# Antibody substitutions against a Sphingomonas sigma-70 region 4 domain-containing protein

Target, from an unclassified Sphingomonas: MCNKISDTEALERIAAALESMPDWPRAVFVRHRFDDADYSTIAAELRISVKLVERHFATAMLHLHRAVFEDDQP

Starting heavy (HC) and light (LC) variable domains, each numbered sequentially: VH: QVQLQQPGAELVMPGASVKLSCKASGYTFPFYFMHWVKQRPGEGLEWIGEIFSITGNTNDNQKFKGKATLTVDKSSSTAYMQLSSLTSEDSAVYYCAREIVTLDFEDRMEYWGQGTSVTVSS VL: DIQMTQSPSSLSASLGGKVTITCKASQDISSLLAWYQHKPGKGPRLLIHYAFKLQPGIPSRFSGSGSGRDYSFSISNLEPVDIATYYCLQEYDLDTFGAGTKLELK

The two are predicted to dock like this:
Amino acid sequence: MCNKISDTEALERIAAALESMPDWPRAVFVRHRFDDADYSTIAAELRISVKLVERHFATAMLHLHRAVFEDDQP
Amino acid sequence: QVQLQQPGAELVMPGASVKLSCKASGYTFPFYFMHWVKQRPGEGLEWIGEIFSITGNTNDNQKFKGKATLTVDKSSSTAYMQLSSLTSEDSAVYYCAREIVTLDFEDRMEYWGQGTSVTVSS
Amino acid sequence: DIQMTQSPSSLSASLGGKVTITCKASQDISSLLAWYQHKPGKGPRLLIHYAFKLQPGIPSRFSGSGSGRDYSFSISNLEPVDIATYYCLQEYDLDTFGAGTKLELK
């Protein structure tokens, strides 16, 4: 069940989620979404495979989704 | 819990196309990778490719370029694989599988469908 | 492309015995390797991920080890239910299955 929250509360949750996010997902998310780096560039910078970059991005997306919606529990 | 439902069998004609479905339930479908795997009778498992459901981006085994096309329909939580220009070499069981989710990234295909048996007519 | 060489292609062993299966990658895959069990008529079953970590519900008689390019998988105290084909899968860059090992009991 998704709870309705204010725009201010949503931004606060996103900020907290970025701070609490593991280092690799956060690094990938910031580089890709804020700096517009493509996955191959990020992979070279981090010295990991493109596959791992994609997984880190997916984890960041899930982490942020849960932070805004108070966990989408399986 | 997590379930991946696939049709049991498809009988198709040579030269035709078929679109195989994998209906997912029990998790937040868009946030995970869905994999497709082929096994011909008497042969081993062969990875076809993967799709990230949020972006629709795929990573594909080059062997299946032009043969397999992976898509998702997020509204129905269903992944699809279209096989084109069917030949007898495409007769196989095709599995979908979802990556296990952890925050430490040590996970691989944990949940599997039961497979769809595709027979290209003899 | 990362190639996986799995050995042996088949083996026979006695109940209660131990078998070992190996996979060698064409490059370092940083332990991003899983082991699967596959029985006819069912989807494959994940046994071990990250080279050595047992999945929940998998008996401890299954084990994995290795690093770099070289990985091993063992089953001890073999039971009739262990009759299956076993596969390694590298997950470092794209995915590549080994050719499989068919296990039969004598």

All structures and binding effects here are predicted from computer models, not measured.

## HC L103->D, HC D107->P, LC L94->Y

For these substitutions together, predicted binding is much higher. In CDR-H3, HC L103 lies against target T59, whereas aspartate hydrogen-bonds to target H63 and pairs with positively charged R66, plausibly helping. HC P107 newly grazes target K51 and R55, while LC Y94 in CDR-L3 loses a backbone hydrogen bond to K51. The variant becomes the template, the design on which further substitutions are made.

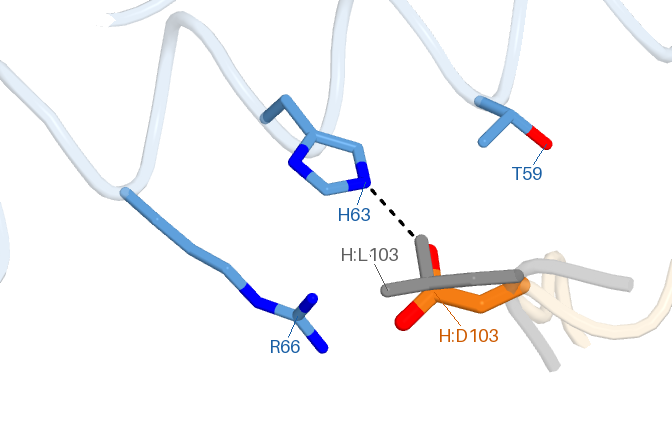
HC L103->D beside target T59, H63 and R66, with the old side chain gray, the new orange and target residues blue. These views use one predicted model apiece and draw its polar contacts as dashes; some don't hold up in repeat predictions, and the text doesn't count them.

## LC L32->E, LC D93->H

This variant is predicted to bind far less tightly than the template. LC L32 in CDR-L1 rests on target L52, a hydrophobic partner poorly suited to glutamate, which only brushes it. LC H93 in CDR-L3 loses aspartate's contact with target S49, and the binding pose shifts.

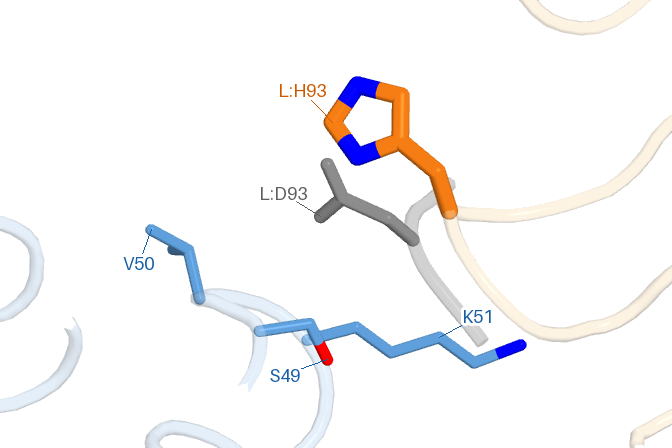
LC D93->H near target S49, V50 and K51.

## HC H35->N, HC D103->H

The prediction for this pair is sharply reduced binding. HC N35 in CDR-H1 gives up a marginal contact with target R55. Lacking a negative charge, HC H103 loses the salt bridge to target R66, along with the H63 hydrogen bond, probably the costlier change.

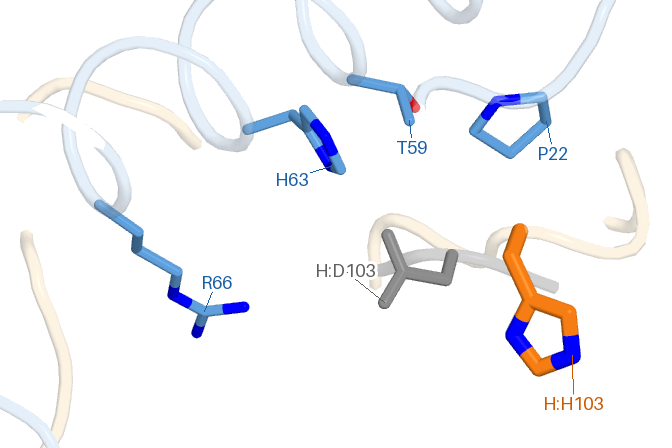
HC D103->H near target T59, H63 and R66.

## HC F52->E, HC T102->E, LC E91->R

With these substitutions, predicted binding is much lower. No reliable pose emerges, so only the template offers clues. There, HC F52 in CDR-H2 covers target A58, while HC T102 and LC E91, in the CDR3 loops, make backbone hydrogen bonds to target T59 and K51. Charge may suit the alanine poorly, and arginine could repel K51.

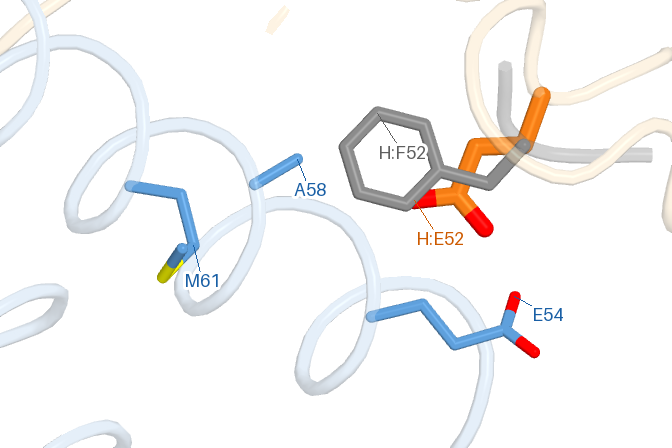
HC F52->E with target E54, A58 and M61.

## LC Y92->F, LC D93->T

This CDR-L3 variant is expected to bind far more weakly than the template. LC Y92 hydrogen-bonds twice to target S49 and packs against S49 and L52. Phenylalanine merely skims S49 and K51, and LC T93 loses its own S49 contact. Either substitution could have loosened the loop.

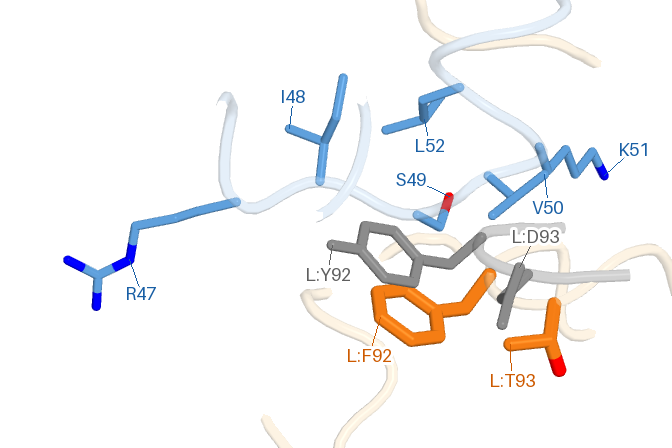
LC Y92->F and D93->T near target S49, K51 and L52.

## HC F52->L, LC Y92->N, LC Y94->I

The computed effect is a large loss of binding. HC L52 still covers target A58, but the smaller LC N92 loses tyrosine's packing and hydrogen bonds around target S49 and L52. LC I94 has no lasting contact. The damage may therefore lie mainly in CDR-L3.

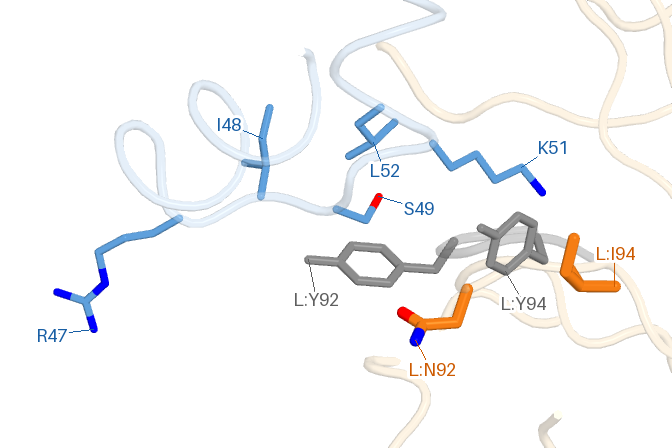
LC Y92->N and Y94->I near target S49, K51 and L52.

## HC F33->H, HC D103->L, LC E91->R

For this combination, predicted binding is far lower, and the pose is uncertain. HC F33 in CDR-H1 spans target E54, R55 and A58, where histidine would offer a smaller, more polar ring. Restoring leucine at HC 103 rules out the salt bridge to target R66, and LC R91 again risks repulsion.

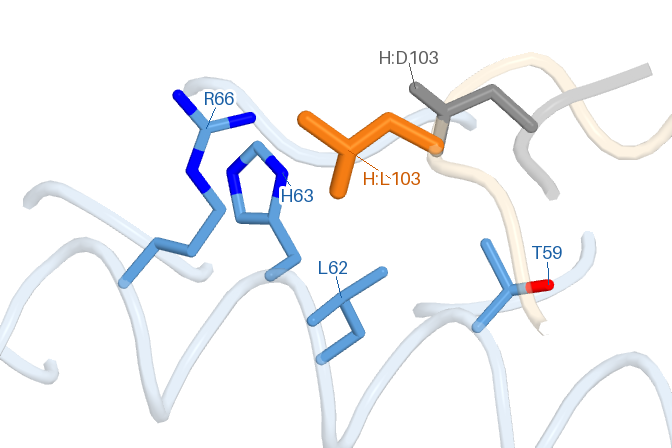
HC D103->L with target T59, H63 and R66.

## HC E50->V, HC N59->G, LC D93->S

This variant is modelled as binding much less tightly, with no dependable pose. In the template's CDR-H2, HC E50 pairs with target R55, despite the like-charged E54 nearby, and HC N59 hydrogen-bonds to E54. Valine and glycine side chains can do neither. LC S93 also changes a residue touching target S49.

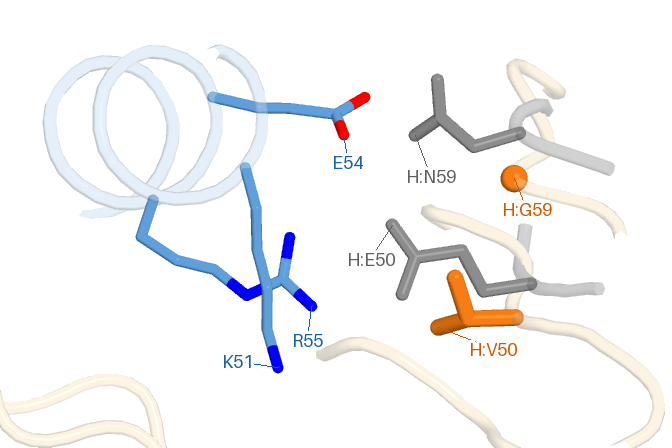
HC E50->V and N59->G with target K51, E54 and R55.

## HC I100->E, LC E91->D, LC Y94->L

The prediction here is greatly reduced binding. HC 100 in CDR-H3 has no persistent contact before or after, and LC D91 and L94 both make backbone hydrogen bonds to target K51. These contacts do not explain the drop, though HC F29, F33 and I54 lose packing elsewhere.

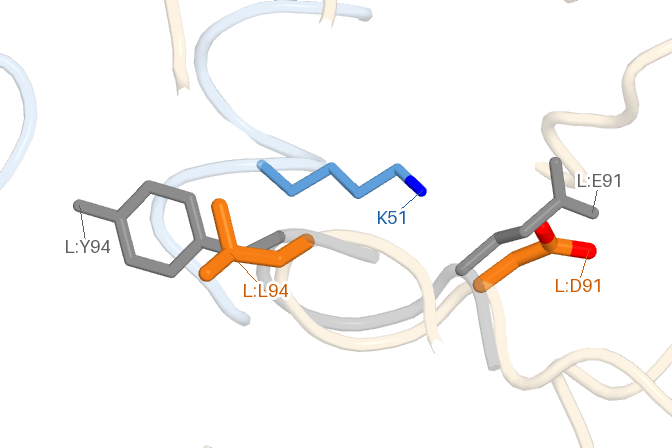
LC Y94->L and E91->D beside target K51.

## HC N59->S, HC F105->V

For this pair, predicted binding is higher. HC S59 only grazes target E54, giving up a hydrogen bond. In CDR-H3, HC F105 touches target P25, H56 and T59, whereas valine sits against R55 and H56. The compact side chain may fit this helix better, though neither substitution is tested alone. Both enter the template.

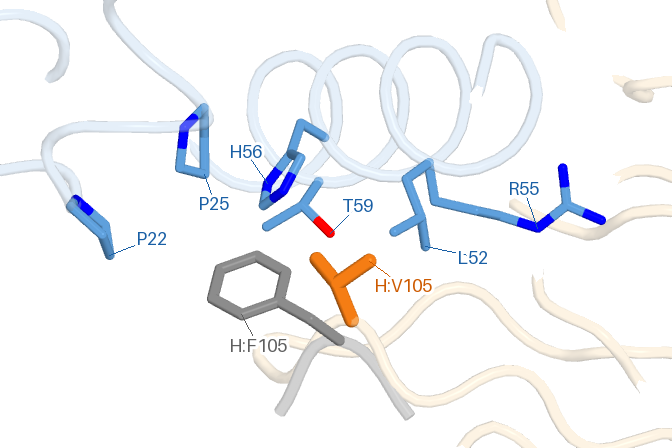
HC F105->V near target P25, R55, H56 and T59.

## HC F31->N, HC E99->D

This variant is predicted to bind far less tightly than the updated template. HC F31 in CDR-H1 covers target M61, L62 and H65, but small, polar asparagine reaches only L62. In CDR-H3, the shorter HC D99 keeps the salt bridge to target R55 without packing against it. Lost packing is the likely cost.

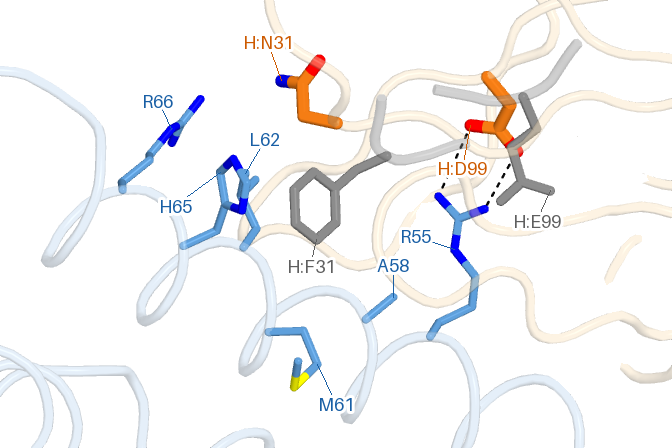
HC F31->N and E99->D near target R55, M61, L62 and H65.

## HC F33->Y, HC N57->M, HC E99->D

The computed result is much weaker binding. HC Y33 loses packing on target E54, and HC M57 in CDR-H2 drops asparagine's hydrogen bond to the same residue. HC D99 again keeps only its salt bridge to target R55. Two LC backbone hydrogen bonds to target K51 also disappear, suggesting wider disruption.

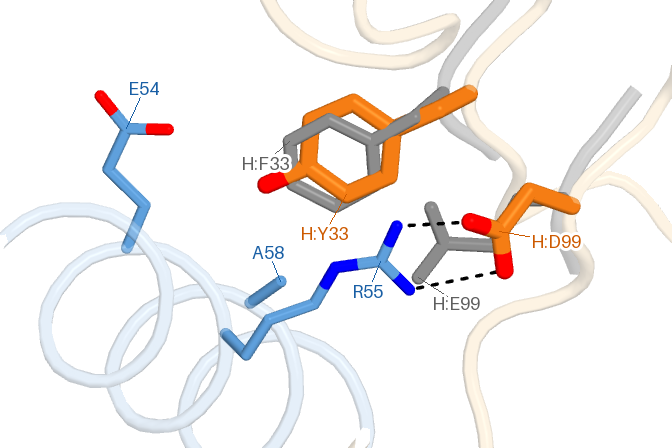
HC F33->Y and E99->D beside target E54, R55 and A58.

## HC E50->D, HC T55->Y

For these CDR-H2 substitutions, predicted binding is lower. HC D50 retains the salt bridge to target R55 and avoids the like-charged E54, while HC Y55 turns a glancing contact into packing on target F57. Both look helpful and leave the decline unexplained, although HC I54 loses contact with target M61.

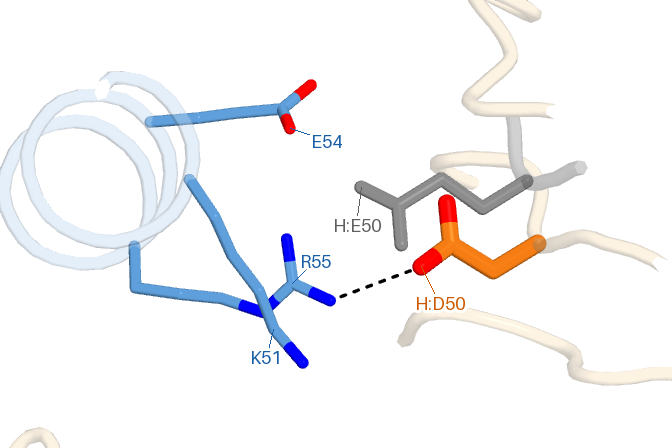
HC E50->D near target K51, E54 and R55.

## HC N57->K, HC E99->R, LC E91->D

This variant is expected to bind much less tightly than the template. HC K57 and LC D91 gain salt bridges to target E54 and R55, respectively. However, HC R99 puts positive charge beside R55, where glutamate attracted it. The pose shifts, HC V101 leaves target A58 and L62, and repulsion plausibly outweighs the gains.

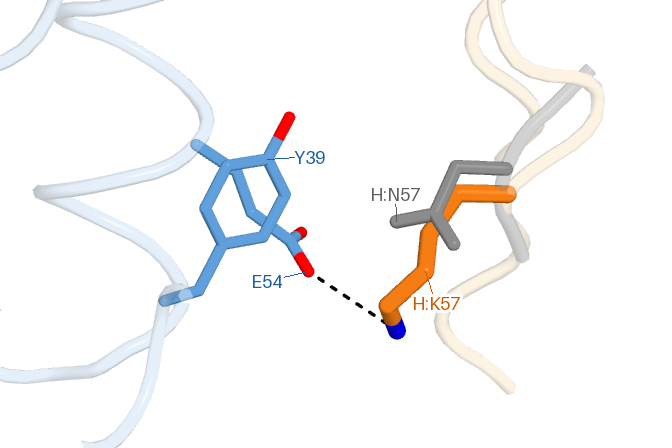
HC N57->K near target Y39 and E54.

## HC F33->Y, LC K53->R, LC Y94->L

The predicted effect is a steep fall in binding. HC Y33 keeps target R55 but loses E54 and A58, suggesting that its added hydroxyl fits poorly. LC 53 in CDR-L2 has no stable contact either way. LC L94 preserves the backbone hydrogen bond to target K51 that Y94 makes in the current template.

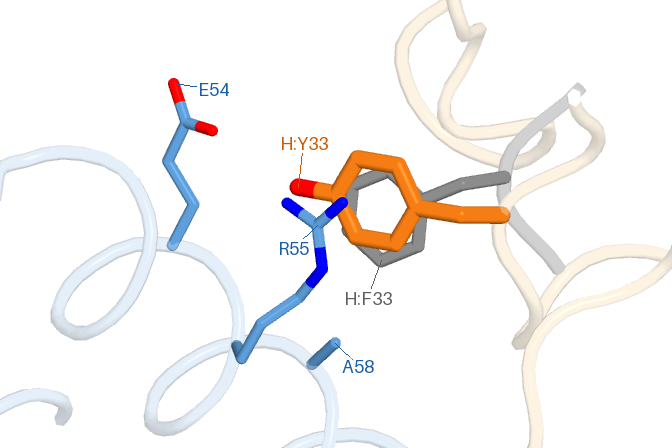
HC F33->Y beside target E54, R55 and A58.

## HC F31->L, LC Y92->F, LC Y94->Q

For this set, predicted binding holds roughly steady, and the template stays. HC L31 still covers target M61, L62 and H65. LC F92 loses one hydrogen bond but retains the other and its packing on target S49 and L52, while LC Q94 keeps the backbone bond to K51. The LC Y92 hydroxyl thus seems dispensable here, casting suspicion on LC D93->T in the earlier pairing.

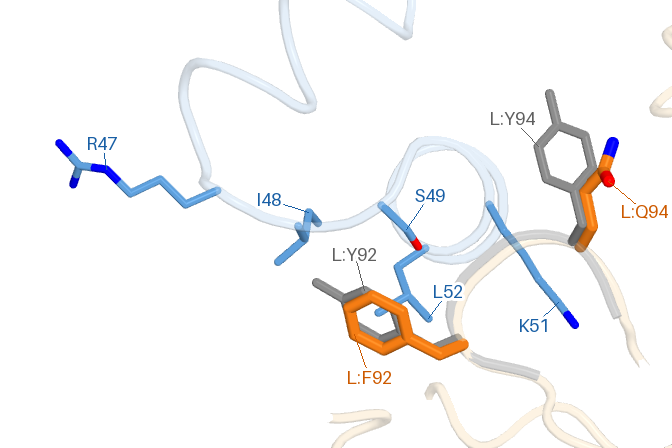
LC Y92->F and Y94->Q near target S49, K51 and L52.

## HC F52->T, HC P107->S, LC Y94->L

This variant is predicted to bind far more weakly than the template. HC F52 covers target A58 and M61, whereas the small threonine only brushes E54. HC S107 loses proline's packing on target K51, and LC L94 keeps its backbone bond. Reduced hydrophobic contact probably contributes.

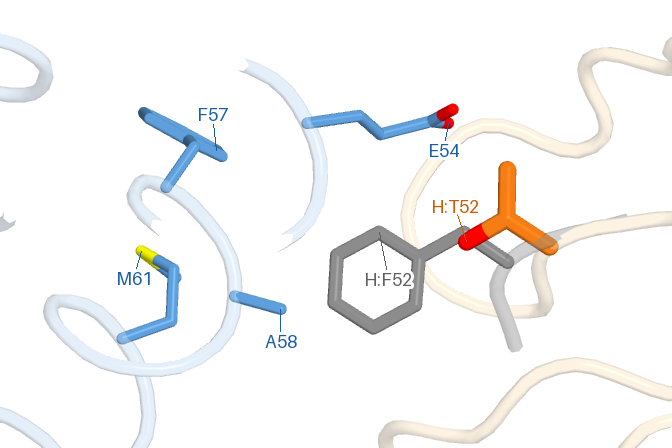
HC F52->T near target E54, A58 and M61.

## The resulting design and the target's preferences

The best design carries HC N59->S, L103->D, F105->V and D107->P, plus LC L94->Y. It is predicted to bind far better than the starting antibody, with a confidently modelled interface.

Final sequences: VH: QVQLQQPGAELVMPGASVKLSCKASGYTFPFYFMHWVKQRPGEGLEWIGEIFSITGNTSDNQKFKGKATLTVDKSSSTAYMQLSSLTSEDSAVYYCAREIVTDDVEPRMEYWGQGTSVTVSS VL: DIQMTQSPSSLSASLGGKVTITCKASQDISSLLAWYQHKPGKGPRLLIHYAFKLQPGIPSRFSGSGSGRDYSFSISNLEPVDIATYYCLQEYDYDTFGAGTKLELK

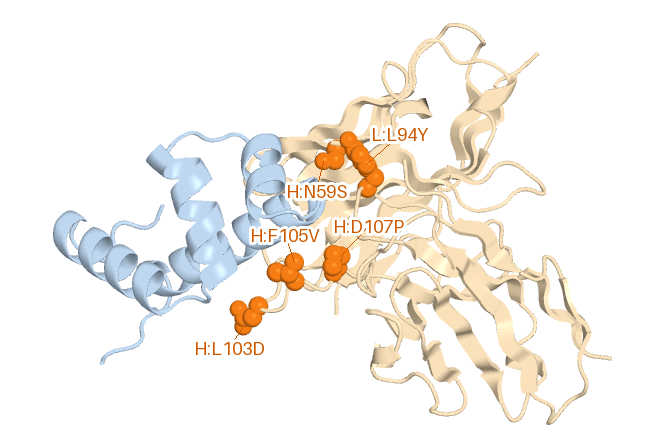
The final complex, with the target pale blue, the antibody pale orange and side chains that differ from the start as orange spheres.

Because every variant combines substitutions, preferences at single positions are inferences. The predictions favor hydrophobic cover over target A58, M61, L62 and H65, supplied chiefly by phenylalanine at HC 31, 33 and 52, with leucine apparently tolerated at HC 31. They favor acidic partners for the target's basic residues: HC D103 for R66, HC E50 and E99 for R55, and LC D95 for K51.

Around target S49, K51 and L52, the favored design has LC L32, an aromatic ring at LC 92, LC D93, and backbone hydrogen bonds from LC 91 and 94. Compact HC V105 and P107 pack nearby, against target R55, H56 and K51.

The predictions argue against positive charge facing target K51 or R55, removing the acid at HC 103, shortening HC E99, and putting polar groups at the hydrophobic contacts, even tyrosine at HC 33. A new salt bridge is no assurance of better predicted binding when the surrounding packing is lost.